# Minibinder variants against a bacterial DUF1993 domain-containing protein

Target sequence: MLYDLTVVQFSKMLNNLSAILVKGEGFAEAKKIEMSVLLNSRLAPDQFNLTRQVQIACDTAKLAVARLTGQEDSAPKHEDNETTLAELQARIASVVDYLATFTAEDFTGAETRKITHRRWEDKYLTGRDFALEHAIPNIYFHVTTAYAILRHNGVEVGKKDYLGAMPFKS

Starting binder sequence: GEPDYEALASGALAELVGLVRELRREGGEEKAKRALEVLEYLQEVFDRAKERGEPNKSLFVLYIAAERLRRLVERLIAKAKAANQ

This is the structural model for those sequences.
Amino acid sequence: MLYDLTVVQFSKMLNNLSAILVKGEGFAEAKKIEMSVLLNSRLAPDQFNLTRQVQIACDTAKLAVARLTGQEDSAPKHEDNETTLAELQARIASVVDYLATFTAEDFTGAETRKITHRRWEDKYLTGRDFALEHAIPNIYFHVTTAYAILRHNGVEVGKKDYLGAMPFKS
Amino acid sequence: GEPDYEALASGALAELVGLVRELRREGGEEKAKRALEVLEYLQEVFDRAKERGEPNKSLFVLYIAAERLRRLVERLIAKAKAANQ
Repeated sequence: MLYDLTVVQFSKMLNNLSAILVKGEGFAEAKKIEMSVLLNSRLAPDQFNLTRQVQIACDTAKLAVARLTGQEDSAPKHEDNETTLAELQARIASVVDYLATFTAEDFTGAETRKITHRRWEDKYLTGRDFALEHAIPNIYFHVTTAYAILRHNGVEVGKKDYLGAMPFKS
Repeated sequence: GEPDYEALASGALAELVGLVRELRREGGEEKAKRALEVLEYLQEVFDRAKERGEPNKSLFVLYIAAERLRRLVERLIAKAKAANQ
């Protein structure tokens, strides 16, 4: 259950984000806008720019799976120093590859695992509550915000790009 | 003609992902040795691509992914050595 909701769904959403960023690059090329202008764009002065939204979406996915599986001490570290779209795409790909190293069996015991954080002092969340209340809404917030920054700037992306392919059955 | 460096790197990365799955679950010297060999091969692929010209965006993405997996392999090996006591 948590494997499908995290590894599988976070990988899908990050790949959707990657495709949305490709459309942003195409828009910048067509309009003769430096891509760095879009990467530094934000919806409001007190909100993170596009680069930071992508970085946080990636970190959220990576660290959520690492924490739920008890593997946080071996999780790869990413420095927040990207200045190009290619560097951000590399970060997305590296996180998708990291998530792909997990199997459903790695999530044994994850729902009841005590998830702690420095900012929570002596409090904790169960893995189930952490996934449902914190990690899942957090990554979707940042992916949606990255989408919205690009949409606001005129990039032709829509809900279909955000949701991606549906697993329809016949 | 020229090797398809993207295909070579992608294939080796896929093998490495599988090896990391096994290392995390079972550990083992044989899997660790194979993972390190695949990483060395990946480095050779990237070095040859660099000699032939500037890396393209796709190869750059693959190079960063390989570096992250290398660090993960190293951490898993160290964790397994500590746990063997």

All structures and binding effects described here are computed predictions, not measurements.

## Binder helix 1 and the far end of helix 3

In which direction does the binder edit R25E move binding, relative to the starting design?

Result: Downward; predicted binding deteriorates. The edit reverses a charge on helix 1, but neither design can be placed reliably on the target, so no contact explains the loss. The starting design remains the reference, meaning the best design so far, on which each variant is built and against which it is judged.

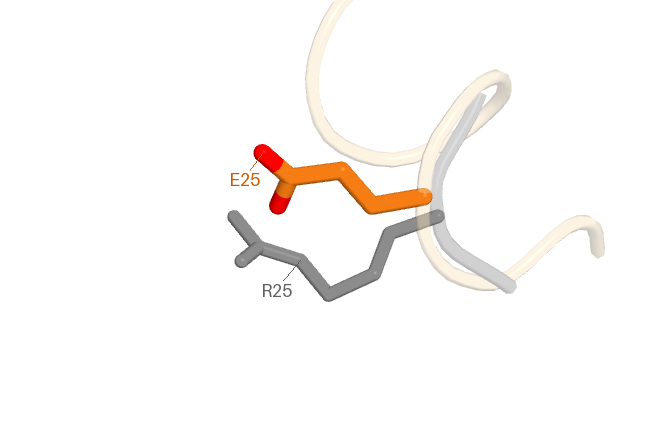
R25E, with the old side chain in gray and the new one in orange; target residues, blue in close-ups, are too distant to appear here. Throughout, dashed lines are the polar contacts of just the one model drawn; the description keeps to bonds found in a majority of the models.

Does V17R affect how the binder binds the target?

Result: It seems to; modelled binding weakens. A small hydrophobic side chain on helix 1 becomes long and charged. The binder's placement is uncertain before and after, and valine stays.

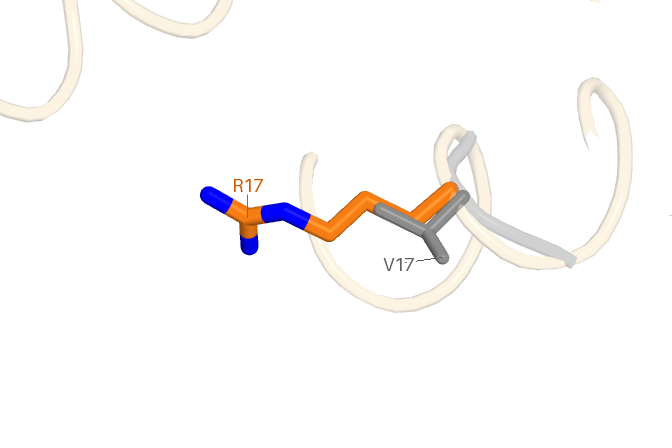
V17R, with the old binder laid onto the new pose and no target residue near enough to draw.

Does a variant with both V20Y and L76H bind better or worse than the reference?

Result: Worse; predicted binding drops. Aliphatic side chains on helices 1 and 3 give way to more polar rings. There is no dependable model of the complex, and neither edit can be blamed separately.

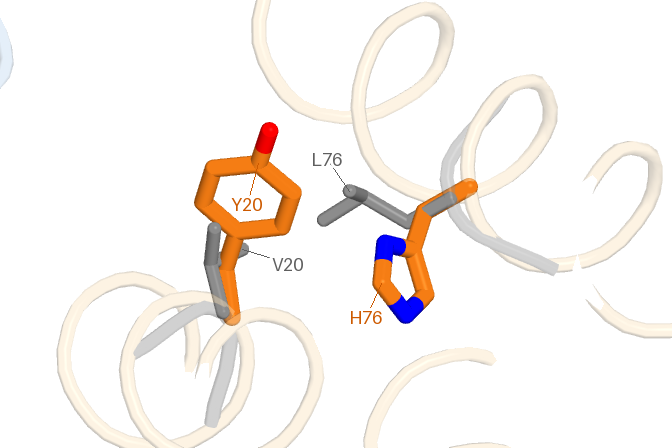
V20Y and L76H, with no target residue in drawing range.

Should we expect R25E together with K79E to leave binding intact, or change it?

Result: Expect a change for the worse. Positive side chains on helices 1 and 3 turn negative, and the binding geometry stays unresolved. R25E is unfavorable alone, so the part played by K79E is unclear.

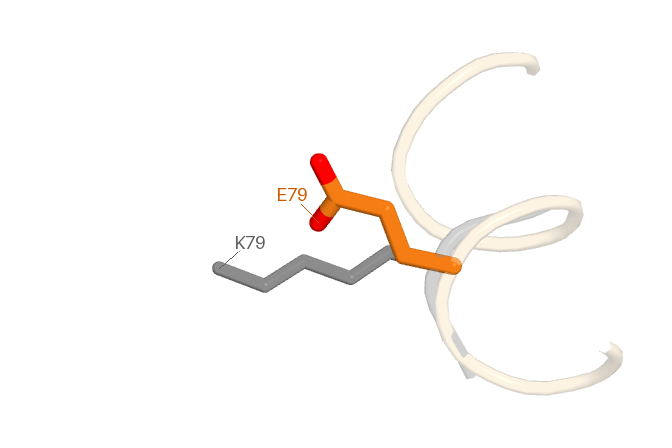
The K79E edit, with no target residue close enough to show.

Is R21T deleterious to binding?

Result: Yes, it is predicted to be. Threonine takes away both reach and positive charge at this helix 1 position. Without a trustworthy pose for either design, the loss cannot be tied to a particular contact.

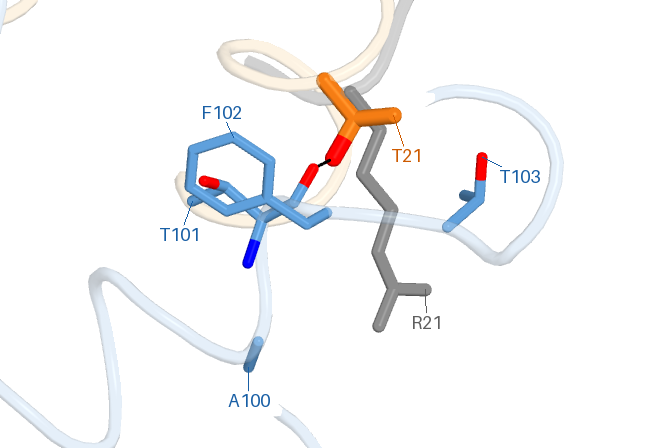
R21T beside target residues A100, T101, F102 and T103.

Which way, if any, does L72I shift binding?

Result: Downward; computed binding deteriorates. Isoleucine keeps the size and hydrophobicity of leucine but branches closer to the backbone of helix 3. Shape may therefore matter here, although neither design offers reliable contacts to confirm it.

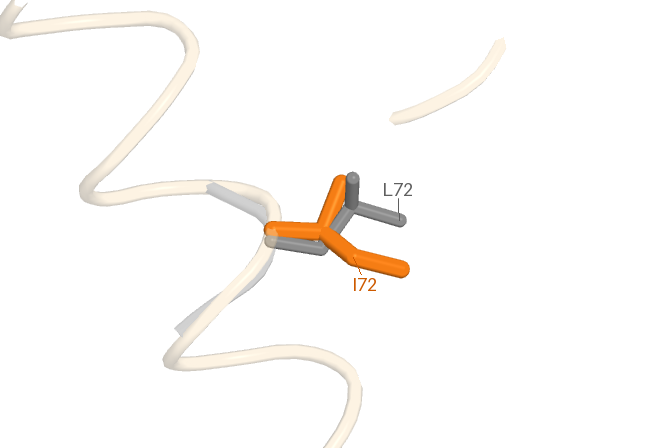
L72I, with the old binder overlaid on the new pose and no target residue nearby.

## Both ends of helix 3, and helix 1

Does K57V have an effect on binding?

Result: It doesn't appear to; predicted binding is about the same. At the start of helix 3, the new valine only grazes target A86, while the lysine's contacts in the reference are unknown. Such a marginal contact plausibly adds little, and the edit is not kept.

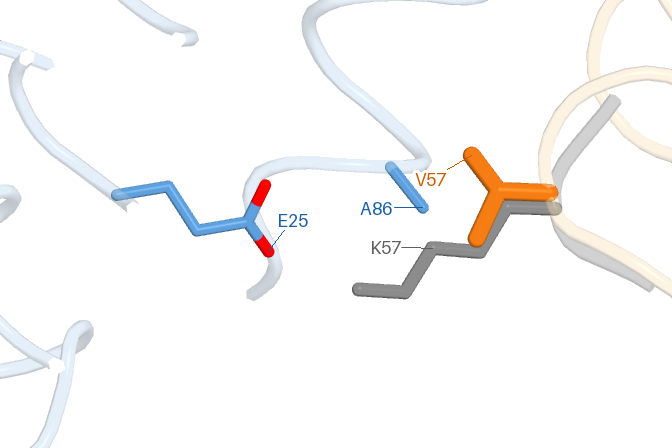
K57V with target residues E25 and A86.

Suppose you are considering the variant with V17R and K79E. Does it bind better or worse than the reference?

Result: Worse; modelled binding drops. Helix 1 gains a positive charge and helix 3 has one reversed, with no settled position on the target to interpret. V17R is already unfavorable alone, so this pair does not isolate the effect of K79E either.

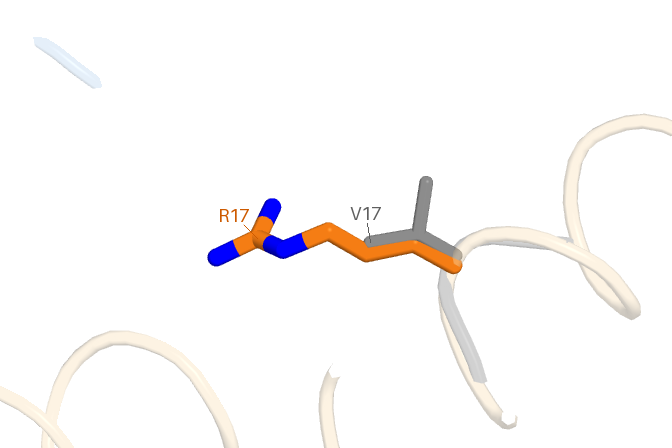
The V17R edit of this pair, with no target residue near enough to draw.

Is K57E likely to preserve binding, or alter it?

Result: It is predicted to preserve it. The binder's new glutamate rests against target A86 and lies near the like charge of target E25. Since valine and glutamate both fare about as well as lysine, position 57 seems tolerant in this background. The reference keeps K57.

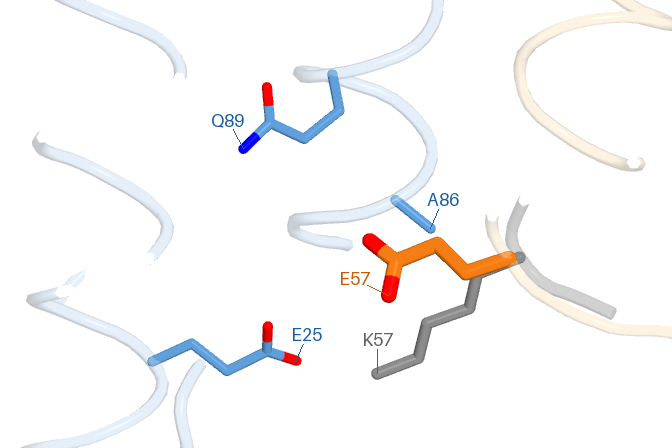
K57E with target residues E25, A86 and Q89.

Does R24D harm binding?

Result: Yes, the prediction is that it does. A long, positive side chain on helix 1 becomes a short, negative one that generally suits helices less well. Neither complex is modelled firmly enough to say which property matters.

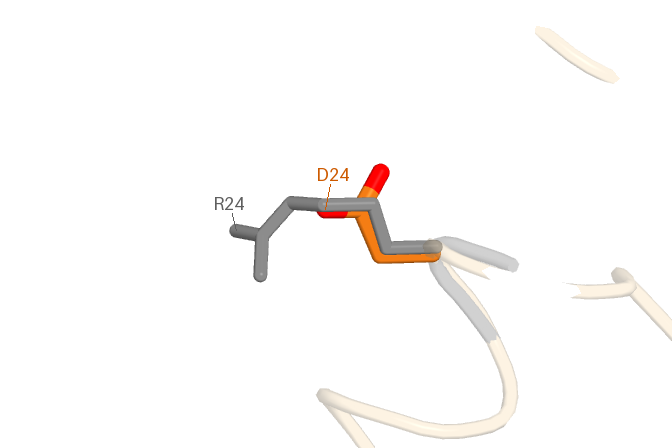
R24D, with the old binder laid onto the new pose and no target residue within range.

For the F60E variant, what is the direction of any change in binding?

Result: Downward; binding is expected to deteriorate. An aromatic ring early in helix 3 is exchanged for a carboxylate. Lost hydrophobic surface is a possible cause, but both poses are too uncertain to show it.

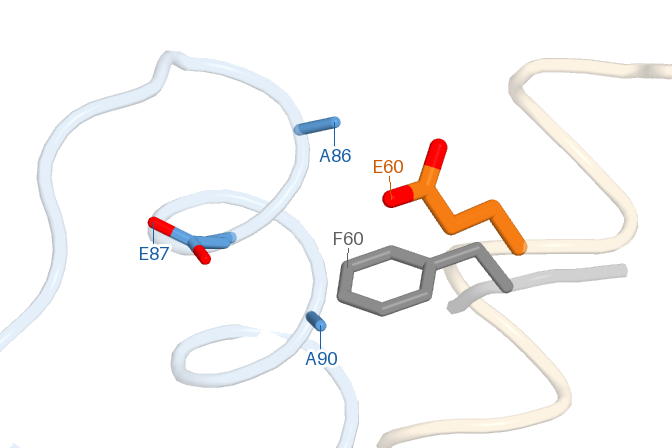
F60E with target residues A86, E87 and A90.

## Binder position 72 and the face of helix 1

Does L72V make a difference to binding?

Result: It seems to; predicted binding improves greatly, and this variant becomes the reference. Where the starting design has no reliable placement, the binder now sits with V72 of helix 3 against target P76 and Y98, whose rings suit a compact hydrophobic partner. Isoleucine shares valine's branching near the backbone yet fares worse than leucine, so the likely advantage is valine's smaller size.

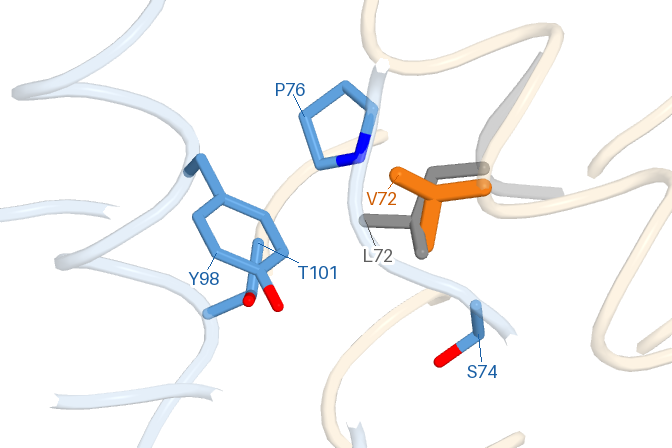
L72V among target residues S74, P76, Y98 and T101.

With V72 in place, does V17R bind better or worse than the reference?

Result: Far worse; computed binding drops sharply. In the reference, binder V17 lies against target A100 and T101, and with arginine there the binder loses its well-defined pose. These small target side chains probably favor a compact nonpolar neighbor, which would also fit the loss from V17R in the starting design.

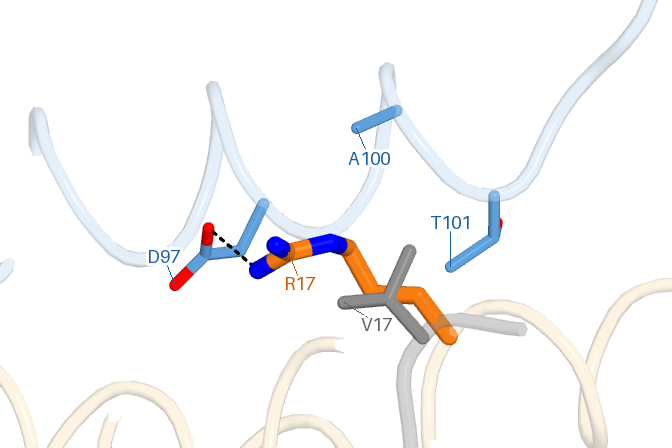
V17R with target residues D97, A100 and T101.

Should R21Q combined with R25D leave binding intact, or change it?

Result: Change it, much for the worse, according to the prediction. In the reference, binder R21 hydrogen-bonds to the backbone of target A100 and lies along T101 and T103, while binder R25 just brushes target T103 and E105. The variant cannot be placed with confidence. Glutamine may be too short for the backbone bond, and aspartate may be repelled by target E105, but the two effects are not separated. Both arginines stay.

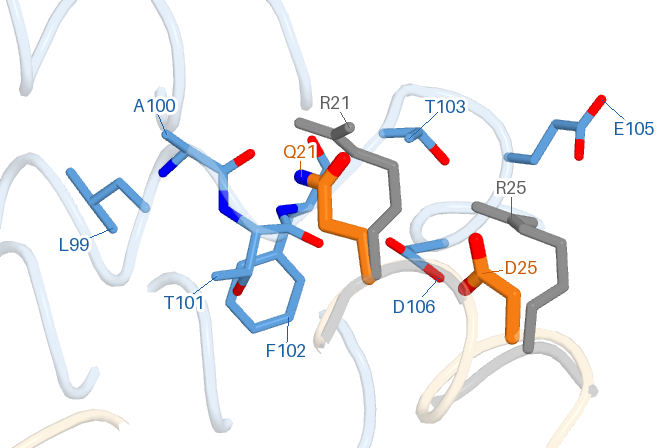
R21Q and R25D laid onto the earlier pose, with target residues L99 through T103, E105 and D106.

## The middle of helix 3, and position 24 on helix 1

Is A65R detrimental to binding?

Result: No; it is predicted to be strongly advantageous, and it joins L72V in the reference. Binder A65 contacts target S94, whereas arginine extends along target A93 and D97 and forms a salt bridge with D97. Its long aliphatic stem and charged tip plausibly suit a surface where an alanine sits beside an acid. Elsewhere, binder R75 gains a hydrogen bond to the backbone of target A75, and binder F60 loses contact with target A90, so the benefit may not be wholly local.

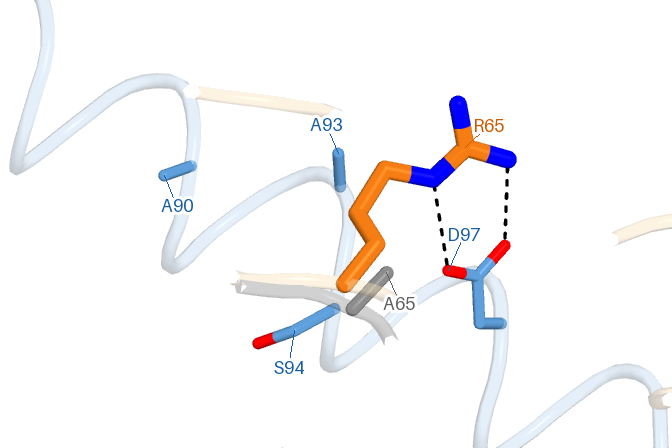
A65R with target residues A90, A93, S94 and D97.

In which direction do I64R and R68S together move binding?

Result: Upward; modelled binding improves, and both edits enter the reference. Binder position 64 leans on target A90 as either isoleucine or arginine. Binder R68 lies against target H78 and S94 and forms a salt bridge with target E79, whereas serine only skims target P76, H78 and S94. The contacts do not explain the gain, since a salt bridge is given up, and neither edit can be credited alone.

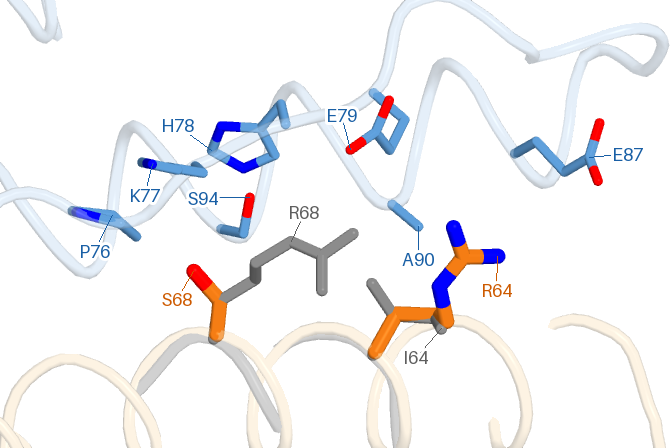
I64R and R68S with target residues P76, K77, H78, E79, E87, A90 and S94.

Does R24A affect binding to the target?

Result: It seems to; predicted binding weakens greatly, and the edit is dropped. Binder R24 nestles against target Q71 and F102 and hydrogen-bonds to both the backbone and the side chain of target T101. With alanine, the binder's position becomes uncertain. Neither alanine nor the earlier aspartate has arginine's reach or its hydrogen-bond donors, which suggests that R24 anchors helix 1.

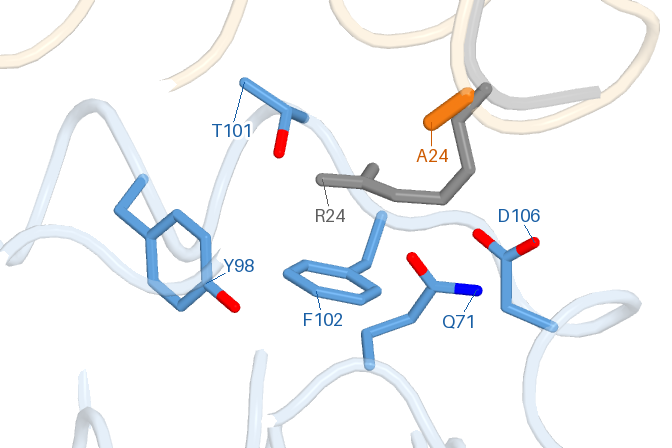
R24A laid onto the earlier pose, with target residues Q71, Y98, T101, F102 and D106.

## The whole interface

The best design overall carries I64R, A65R, R68S and L72V. It is predicted to bind far better than the starting design, with a confidently modelled interface.

Final binder sequence: GEPDYEALASGALAELVGLVRELRREGGEEKAKRALEVLEYLQEVFDRAKERGEPNKSLFVLYRRAESLRRVVERLIAKAKAANQ

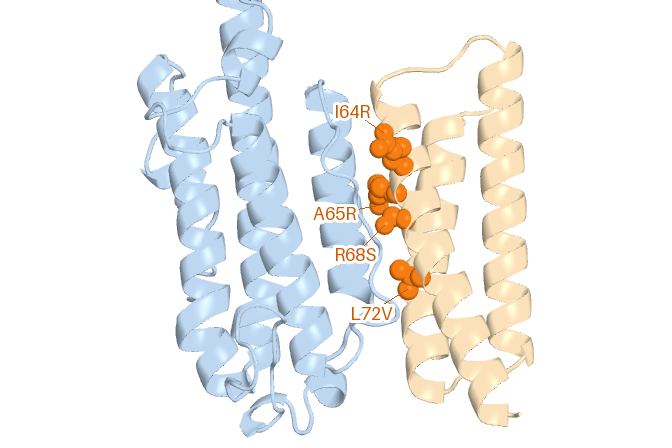
The final complex, with the target in pale blue, the binder in pale orange and the side chains that differ from the start as orange spheres.

On binder helix 1, the predictions favor compact hydrophobic residues followed by arginines. Binder V17 and V20 cover the patch around target T101, R21 and R24 hydrogen-bond to the target backbone there, and R25 forms salt bridges with target E105 and D106 in the final model.

On helix 3, they most clearly favor a small hydrophobic valine at 72, facing target P76 and Y98, and an arginine at 65 that reaches target D97. Binder R64 and S68 are favored as a pair, and F60, which ends up against target A86 and E87, is preferred to glutamate. Binder K57 and K79 pair with target E25 and D73 respectively, although position 57 tolerates other residues in the starting design and position 79 is never edited alone.

The predictions argue against acidic residues at binder positions 24, 25 and 60, against shortening R21 or R24, against arginine at 17, and against the larger leucine or isoleucine at 72.